# Fitting a nanobody to ribosomal protein uL23

The site on large ribosomal subunit protein uL23 from *Leuconostoc mesenteroides* subsp. *mesenteroides* posed a problem of mixed chemistry. Hydrophobic side chains lay among acidic and basic ones, so a binder had to cover nonpolar surface while leaving the nearby charges with water or a partner.

Target sequence: MDARDIIRRPIITEASMAQTERKRYVFEVDTRATKPEIKKAIEEIFEVKVSGLNTANVRGKKKRQGRYVGYTRKLKKATVTLSKDSKDIQIFNEG

Starting nanobody (VHH): DVQLQASGGGSVQAGGSLRLSCVASQNISDFLAMGWYRQVPGSQRERVALIINDFPMYAGSVEGRFTISRDNAKNSIYLQMNNLKPEDSAVYYCRAFDDGSYWGQGTQVTVSS

Here is the predicted structure of the unmutated complex.
């Protein structure tokens, strides 16, 4: 898998920001990325210690176009839990 | 393997601006992430800014003053540093992540009060 595609971006919503209080961070990742690849990338890039990792494939929403049923873009979410002793991940994106 | 060439350091008065550049020997679109780090003598290198694809992230101490950007056509990332303070004085290093990481050579930034 192409290395640039493992971690795509942090997911920043009201719900995901609330989880940061519990050392949990949500990222959009490549749908082909495995848990070991995601963990390694996060630990290396952010210099943190991951204690837990959950992934979920998020199927796009159903859409109708006449008789056609299709789906919006498929994505994969990774919820990364940091160990208690780890640094936090800073997710501010403005300078 | 991967070569990173950092430049653009210098001396400025507090409140001034500098722009750092880092040129890579391979397409930067192939890296997992890139970033800028700085080191004051006697201290560990600290991350100042990071860019994942086109999503920038900053240390709290530089938020609002520094801007990281990338230019794939020039195989480069940049750090625009505005409203510089004496505590920003350090050697600045660029870093690239690609199944491990690579460091550029440092470029000195000195901010006088």
């Amino acid at each position: 898998m192409d290395a640039r595609d493992i971690i795509r971006r942090p997911i920043i919503t009201e719900a995901s920001m609330a989880q940061t209080e519990r050392k949990r961070y949500v990222f959009e990742v490549d749908t082909r990325a495995t848990k070991p690849e995601i963990k390694k990338a996060i630990e290396e890039i952010f210099e943190v210690k991951v204690s837990g990792l959950n992934t979920a494939n998020v199927r796009g929403k159903k859409k109708r176009q006449g008789r056609y049923v299709g789906y919006t873009r498929k994505l994969k979410k990774a919820t990364v839990t940091l160990s208690k002793d780890s640094k936090d991940i800073q997710i501010f994106n403005e300078g | 393997d991967v070569q990173l060439q950092a430049s653009g350091g210098g001396s400025v008065q507090a409140g001034g601006s500098l722009r750092l550049s880092c040129v890579a020997s391979q397409n930067i679109s192939d890296f997992l992430a890139m970033g800028w780090y700085r080191q004051v003598p006697g201290s560990q290198r600290e991350r100042v800014a990071l860019i994942i694809n086109d999503f920038p992230m900053y240390a709290g101490s530089v938020e609002g003053r520094f801007t990281i950007s990338r230019d794939n056509a020039k195989n480069s990332i940049y750090l625009q540093m505005n409203n510089l303070k004496p505590e920003d004085s350090a050697v600045y290093y660029c870093r690239a992540f690609d199944d491990g990481s690579y460091w550029g050579q440092g470029t000195q930034v000195t901010v006088s009060s």

All structures and binding outcomes here came from computation, not from experiment. Residues are numbered sequentially along each chain, without an antibody numbering scheme. Every substitution was in the binder, and each mutant was built from and compared with the running best, initially the starting design.

## 1. F31S and P56L

With F31S in CDR1 and P56L in CDR2, predicted affinity decreased sharply. Binder F31 had only grazed target R4, and binder P56 had brushed target F92 and N93. The mutant had no reliable pose, a loss that such light contacts did not explain. These residues may have helped shape their loops.

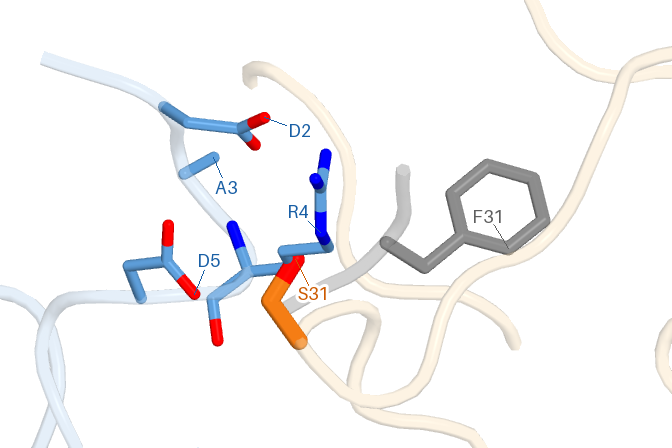
F31S, overlaid on the earlier pose near target D2, A3, R4 and D5, with the old side chain gray, the new one orange and target residues blue. Dashes in these pictures mark polar contacts in a single prediction; some don't hold up in repeat predictions, and the text doesn't count them.

## 2. P56L

P56L alone was computed to be unfavorable. The glancing contact with target F92 and N93 again gave way to an uncertain pose. Proline restricts the backbone, so leucine may have loosened CDR2. The loss was smaller than in mutant 1, suggesting that F31S had added damage of its own.

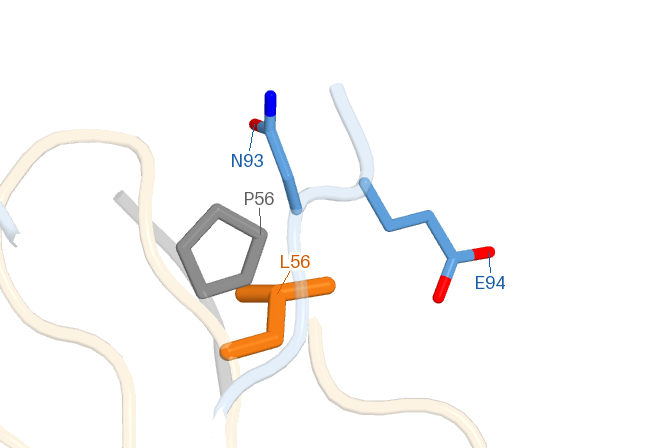
P56L beside target N93 and E94.

## 3. R95F

The CDR3 substitution R95F made the nanobody more likely to bind, by the model. Arginine had formed a salt bridge with target E47, whereas phenylalanine packed against target I45. Covering this hydrophobic helix residue was apparently worth more than the ion pair.

Elsewhere, binder L32 traded target A3 for R4 and I7, binder Y37 gained a hydrogen bond to the target I45 backbone, and binder G100 lost its backbone hydrogen bond to target E44. This mutant became the running best.

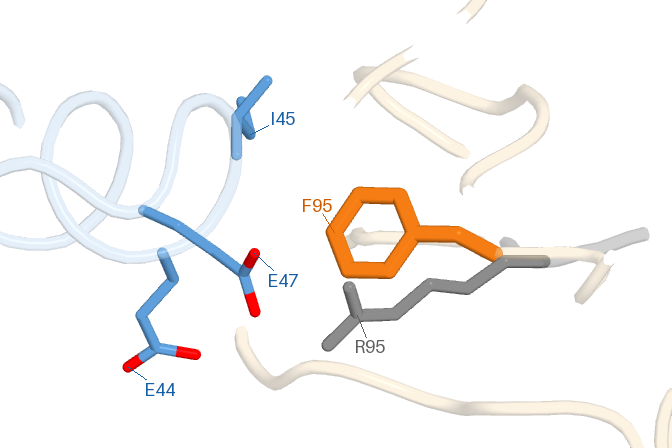
R95F with target E44, I45 and E47.

## 4. S29N and F55Y

Predicted affinity was essentially unchanged by S29N in CDR1 and F55Y in CDR2. Binder N29 kept the hydrogen bond to target R4, which came from the binder's backbone and so needed no particular side chain. Binder Y55 lay against target R9 and P10 as phenylalanine had, with no new contact from its hydroxyl. Neither substitution was kept.

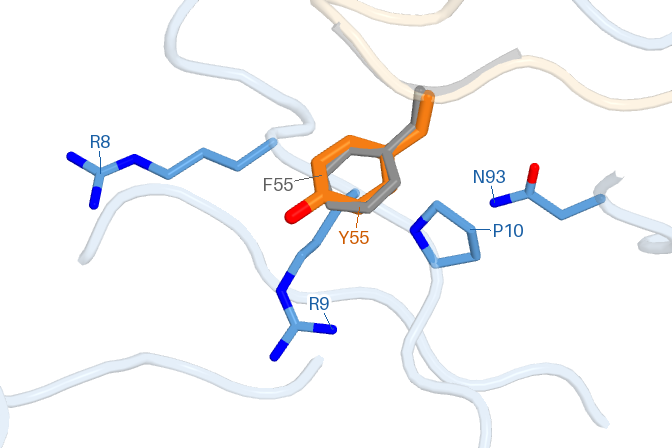
F55Y near target R8, R9, P10 and N93.

## 5. F95V

The modelled interface deteriorated badly with F95V. Binder F95 had rested on target I45, and with valine the complex could not be placed confidently. Hydrophobicity alone was evidently insufficient. Arginine and phenylalanine both extend farther than valine, which was probably too short to reach the target.

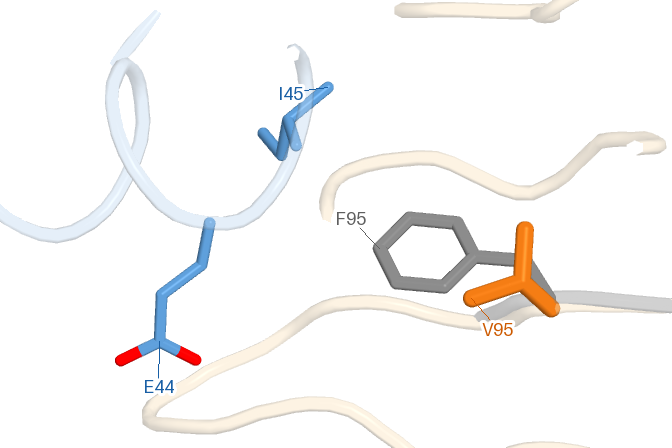
F95V, overlaid on the earlier pose beside target E44 and I45.

## 6. F55W and G100P

Combining F55W in CDR2 with G100P in CDR3 was computed to be strongly unfavorable. Binder F55 had packed against target R9 and P10, while binder G100 had just reached target E44. No dependable pose remained. The larger ring may have crowded the target strand, or proline may have distorted CDR3, but the two effects could not be separated.

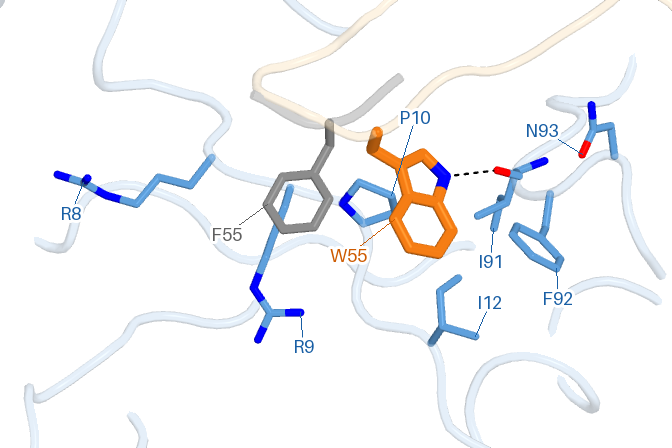
F55W among target R8, R9, P10, I12, I91, F92 and N93.

## 7. N53Q and P56L

By the model, the CDR2 pair N53Q and P56L was far less likely to bind. Binder N53 had hydrogen-bonded to the backbone of target I7 and R8, and binder P56 had skimmed target F92 and N93. The mutant's placement was uncertain. Glutamine's extra methylene could have pushed the amide out of position, although P56L, already unfavorable in the starting design, may have accounted for much of the loss.

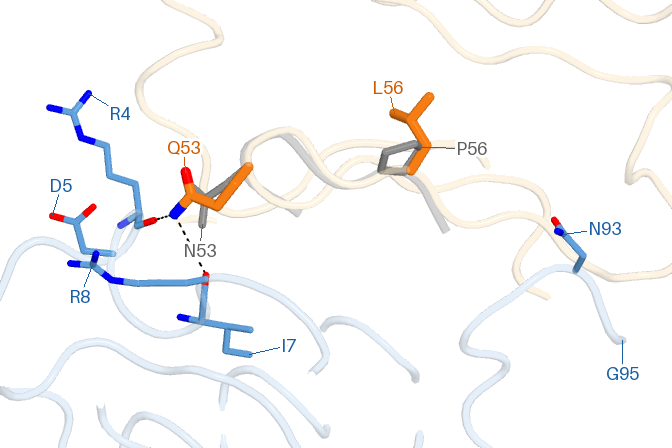
N53Q and P56L near target R4, I7, R8 and N93.

## 8. L32V and M57F

L32V in CDR1 together with M57F in CDR2 decreased predicted affinity steeply. Binder L32 had fitted against target R4, I7 and I45, and binder M57 against target P10, F46 and I91. The model found no convincing arrangement for the mutant. Valine may have left a gap, or the rigid ring may have failed to fit where flexible methionine had.

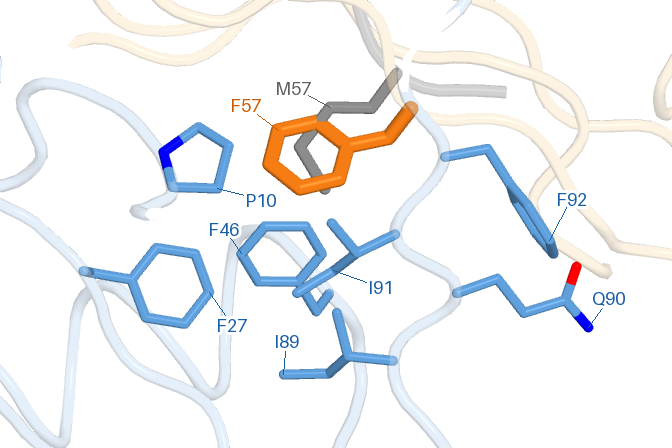
M57F near target P10, F27, F46, Q90 and I91.

## 9. L32F

On its own, L32F caused the modelled interface to deteriorate severely. Leucine's packing against target R4, I7 and I45 was replaced by an unresolved pose. Since phenylalanine is also hydrophobic, the likely difficulty was shape, with a broad, flat ring entering a space suited to a smaller, branched side chain.

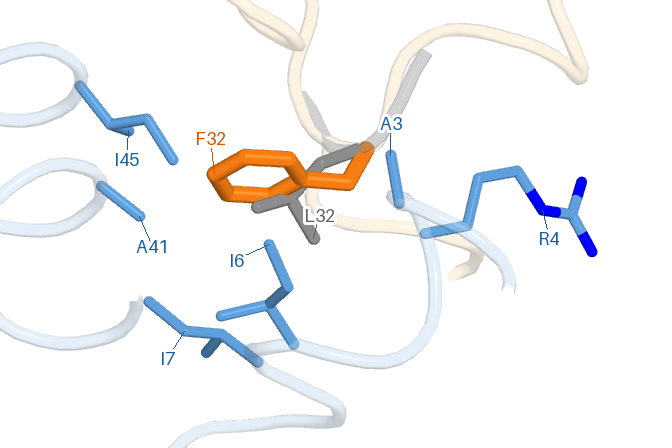
L32F, overlaid on the earlier pose among target A3, R4, I6, I7, A41 and I45.

## 10. S29N and M57L

S29N with M57L was computed to be about neutral. The backbone hydrogen bond from binder position 29 to target R4 persisted, and binder L57 covered target P10, F46 and I91 just as methionine had. Binder L50 lost contact with target I45 at no evident net cost. Leucine seemed an adequate stand-in for methionine, but the running best was retained.

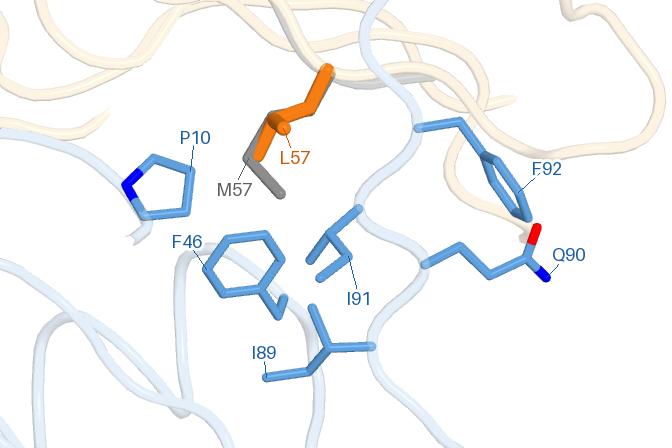
M57L beside target P10, F46, Q90 and I91.

## 11. F97K and S101N

The CDR3 substitutions F97K and S101N left the nanobody much less likely to bind, by the model. Binder F97 had covered target A41, E44 and I45, and binder S101 had hydrogen-bonded to target E44. The mutant yielded no trustworthy pose. Lysine might have paired with the glutamate, but was probably a poor cover for the nonpolar helix face. A contribution from S101N could not be excluded.

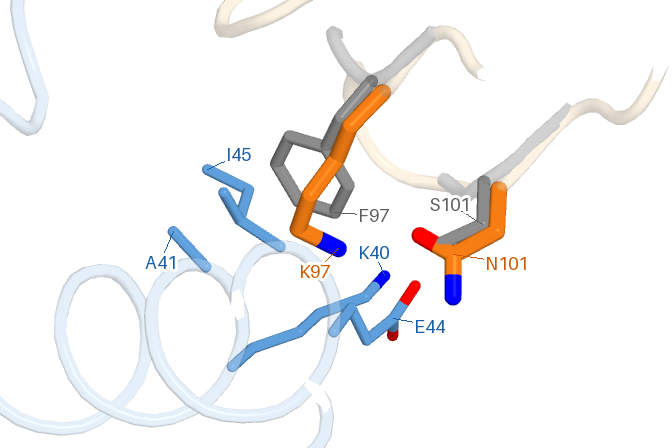
F97K and S101N, overlaid on the earlier pose near target K40, A41, E44 and I45.

## 12. F55E and F97R

A large decrease in predicted affinity followed F55E and F97R. Binder F55 had lain on target R9 and P10, and binder F97 on target A41, E44 and I45. Each new charge had an opposite charge nearby, yet no confident complex emerged. Possible salt bridges apparently could not make up for the lost aromatic packing, though neither substitution was tested alone.

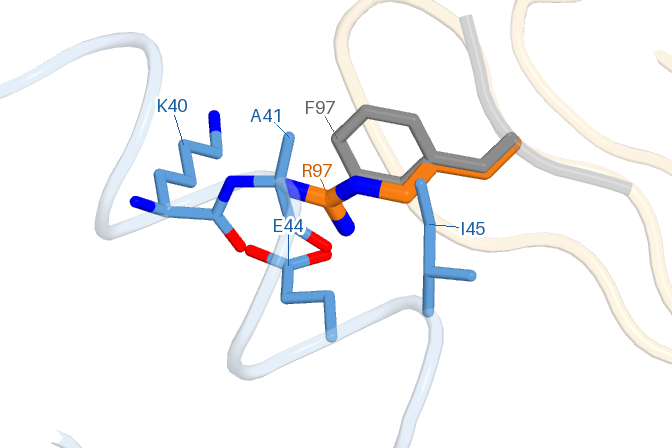
F97R, overlaid on the earlier pose beside target K40, A41, E44 and I45.

## 13. M57E and F97W

With M57E and F97W, the modelled interface improved. Binder W97 kept phenylalanine's contacts with target A41, E44 and I45, extended to target I6 and K40, and hydrogen-bonded to target E44. Tryptophan offers both a wide ring and an NH donor, which plausibly suited this partly nonpolar, partly charged helix. Binder E57 gave up target P10 and I91 but stayed on F46, adding contact with Q90 and a hydrogen bond to its backbone.

Binder R47 left target Q90 for a hydrogen bond to the target F46 backbone, and binder Y58 lost its backbone bond to target F92. Binder D99 gained contact with target A3, while binder D98 came close to the like-charged target D2. Neither substitution could be credited separately, and both entered the running best.

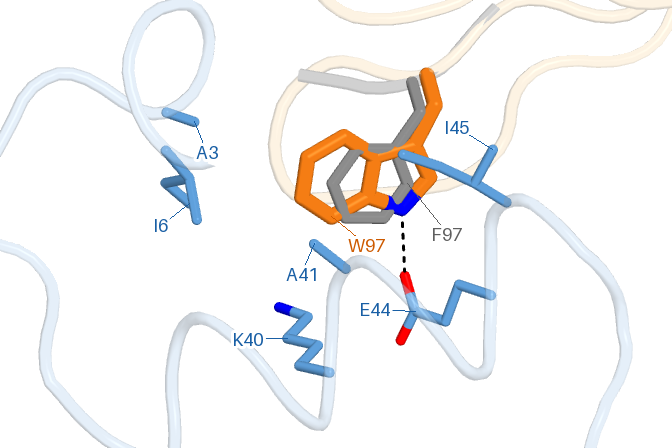
F97W with target A3, I6, K40, A41, E44 and I45.

## 14. E57R and W97V

E57R paired with W97V was computed to be highly unfavorable. Binder E57 had engaged target F46 and Q90, and binder W97 had spanned target I6 and the helix from K40 to I45. The mutant did not settle into a credible pose. Valine could offer neither the indole's area nor its hydrogen bond, and the charge reversal at position 57 may have compounded the loss.

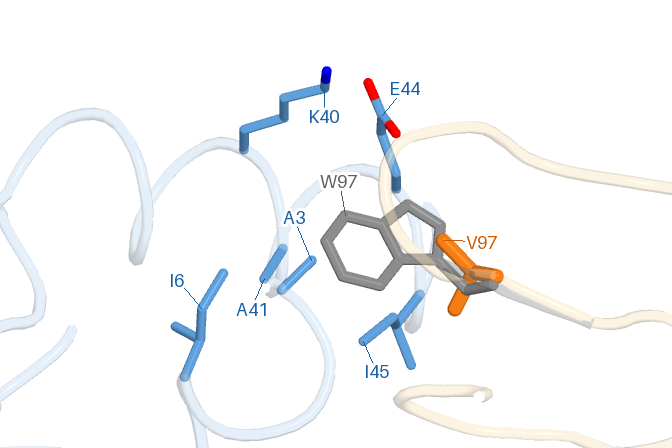
W97V, overlaid on the earlier pose near target A3, I6, K40, A41, E44 and I45.

## 15. I52V and D99G

Predicted affinity increased with I52V in CDR2 and D99G in CDR3. Binder V52 remained on target I7 and F46 but no longer reached I45. Binder G99 kept the backbone hydrogen bond to target K40, while losing aspartate's salt bridge to that residue and its contact with target A3.

Binder D98 was also no longer close to target D2. Relief of that repulsion, perhaps through a more flexible loop, may have outweighed the lost contacts, although the share due to each substitution was unknown. Both were carried into the running best.

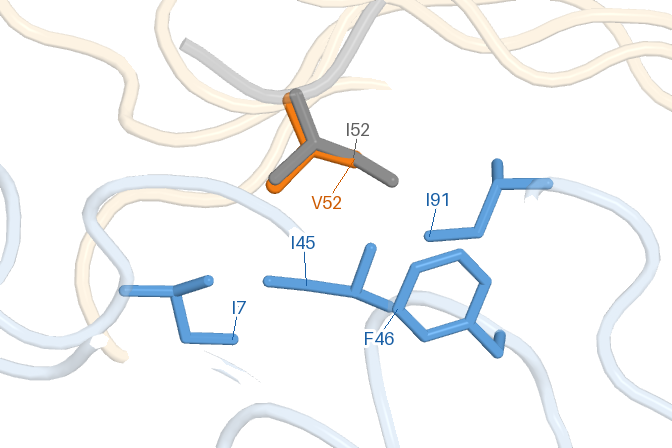
I52V beside target I7, I45, F46 and I91.

## 16. L32E

The L32E mutant was far less likely to bind, by the model. Leucine had nestled against target R4, I7 and I45, and glutamate gave no well-defined pose. Despite the nearby arginine, burying a carboxylate beside isoleucines would probably be costly. Together with L32F, this suggested that the position needed both nonpolar character and a suitable shape.

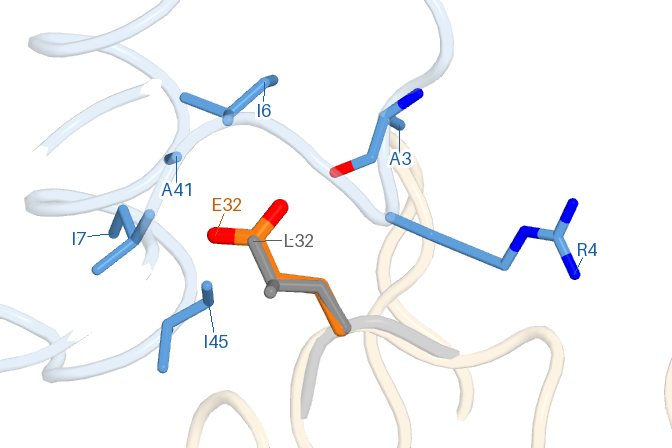
L32E, overlaid on the earlier pose among target A3, R4, I6, I7, A41 and I45.

## The overall best design

Mutant 15 was the best overall, carrying I52V, M57E, R95F, F97W and D99G. By the model it was far more likely to bind than the starting nanobody, although confidence in its interface was only moderate.

Final sequence: DVQLQASGGGSVQAGGSLRLSCVASQNISDFLAMGWYRQVPGSQRERVALIVNDFPEYAGSVEGRFTISRDNAKNSIYLQMNNLKPEDSAVYYCFAWDGGSYWGQGTQVTVSS

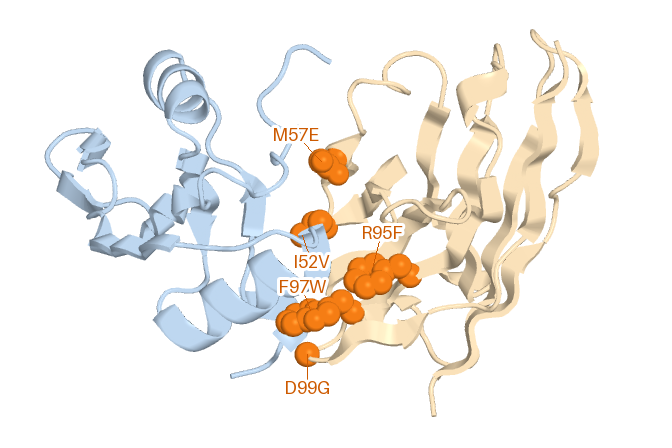
The whole final complex, with the target pale blue, the binder pale orange and the side chains that differ from the start shown as orange spheres.

## What this target wants from a binder

The predictions favored hydrophobic cover over target I7, I45 and F46, supplied by binder L32, A33, L50, V52 and F95. Single substitutions gave the clearest evidence: leucine was preferred to phenylalanine or glutamate at position 32, and phenylalanine to arginine or valine at position 95. Paired substitutions pointed to a large aromatic at 97, ideally tryptophan bonding to target E44, and to phenylalanine or tyrosine at 55 against target R9 and P10.

Around this core, the favored design used polar side chains to meet the target backbone, with binder N53 reaching I7 and R8, binder Y37 reaching I45, and binder E57 reaching Q90. Salt bridges remained from binder D30 to target R4 and from binder R45 to target E47, while the one from position 99 appeared dispensable.

The predictions argued against replacing binder P56 with leucine, shrinking the aromatics at 95 or 97, or putting charges in place of the packing residues at 32, 55 and 97, even with an opposite charge nearby. More tentatively, they favored keeping the binder's acidic CDR3 side chains away from target D2.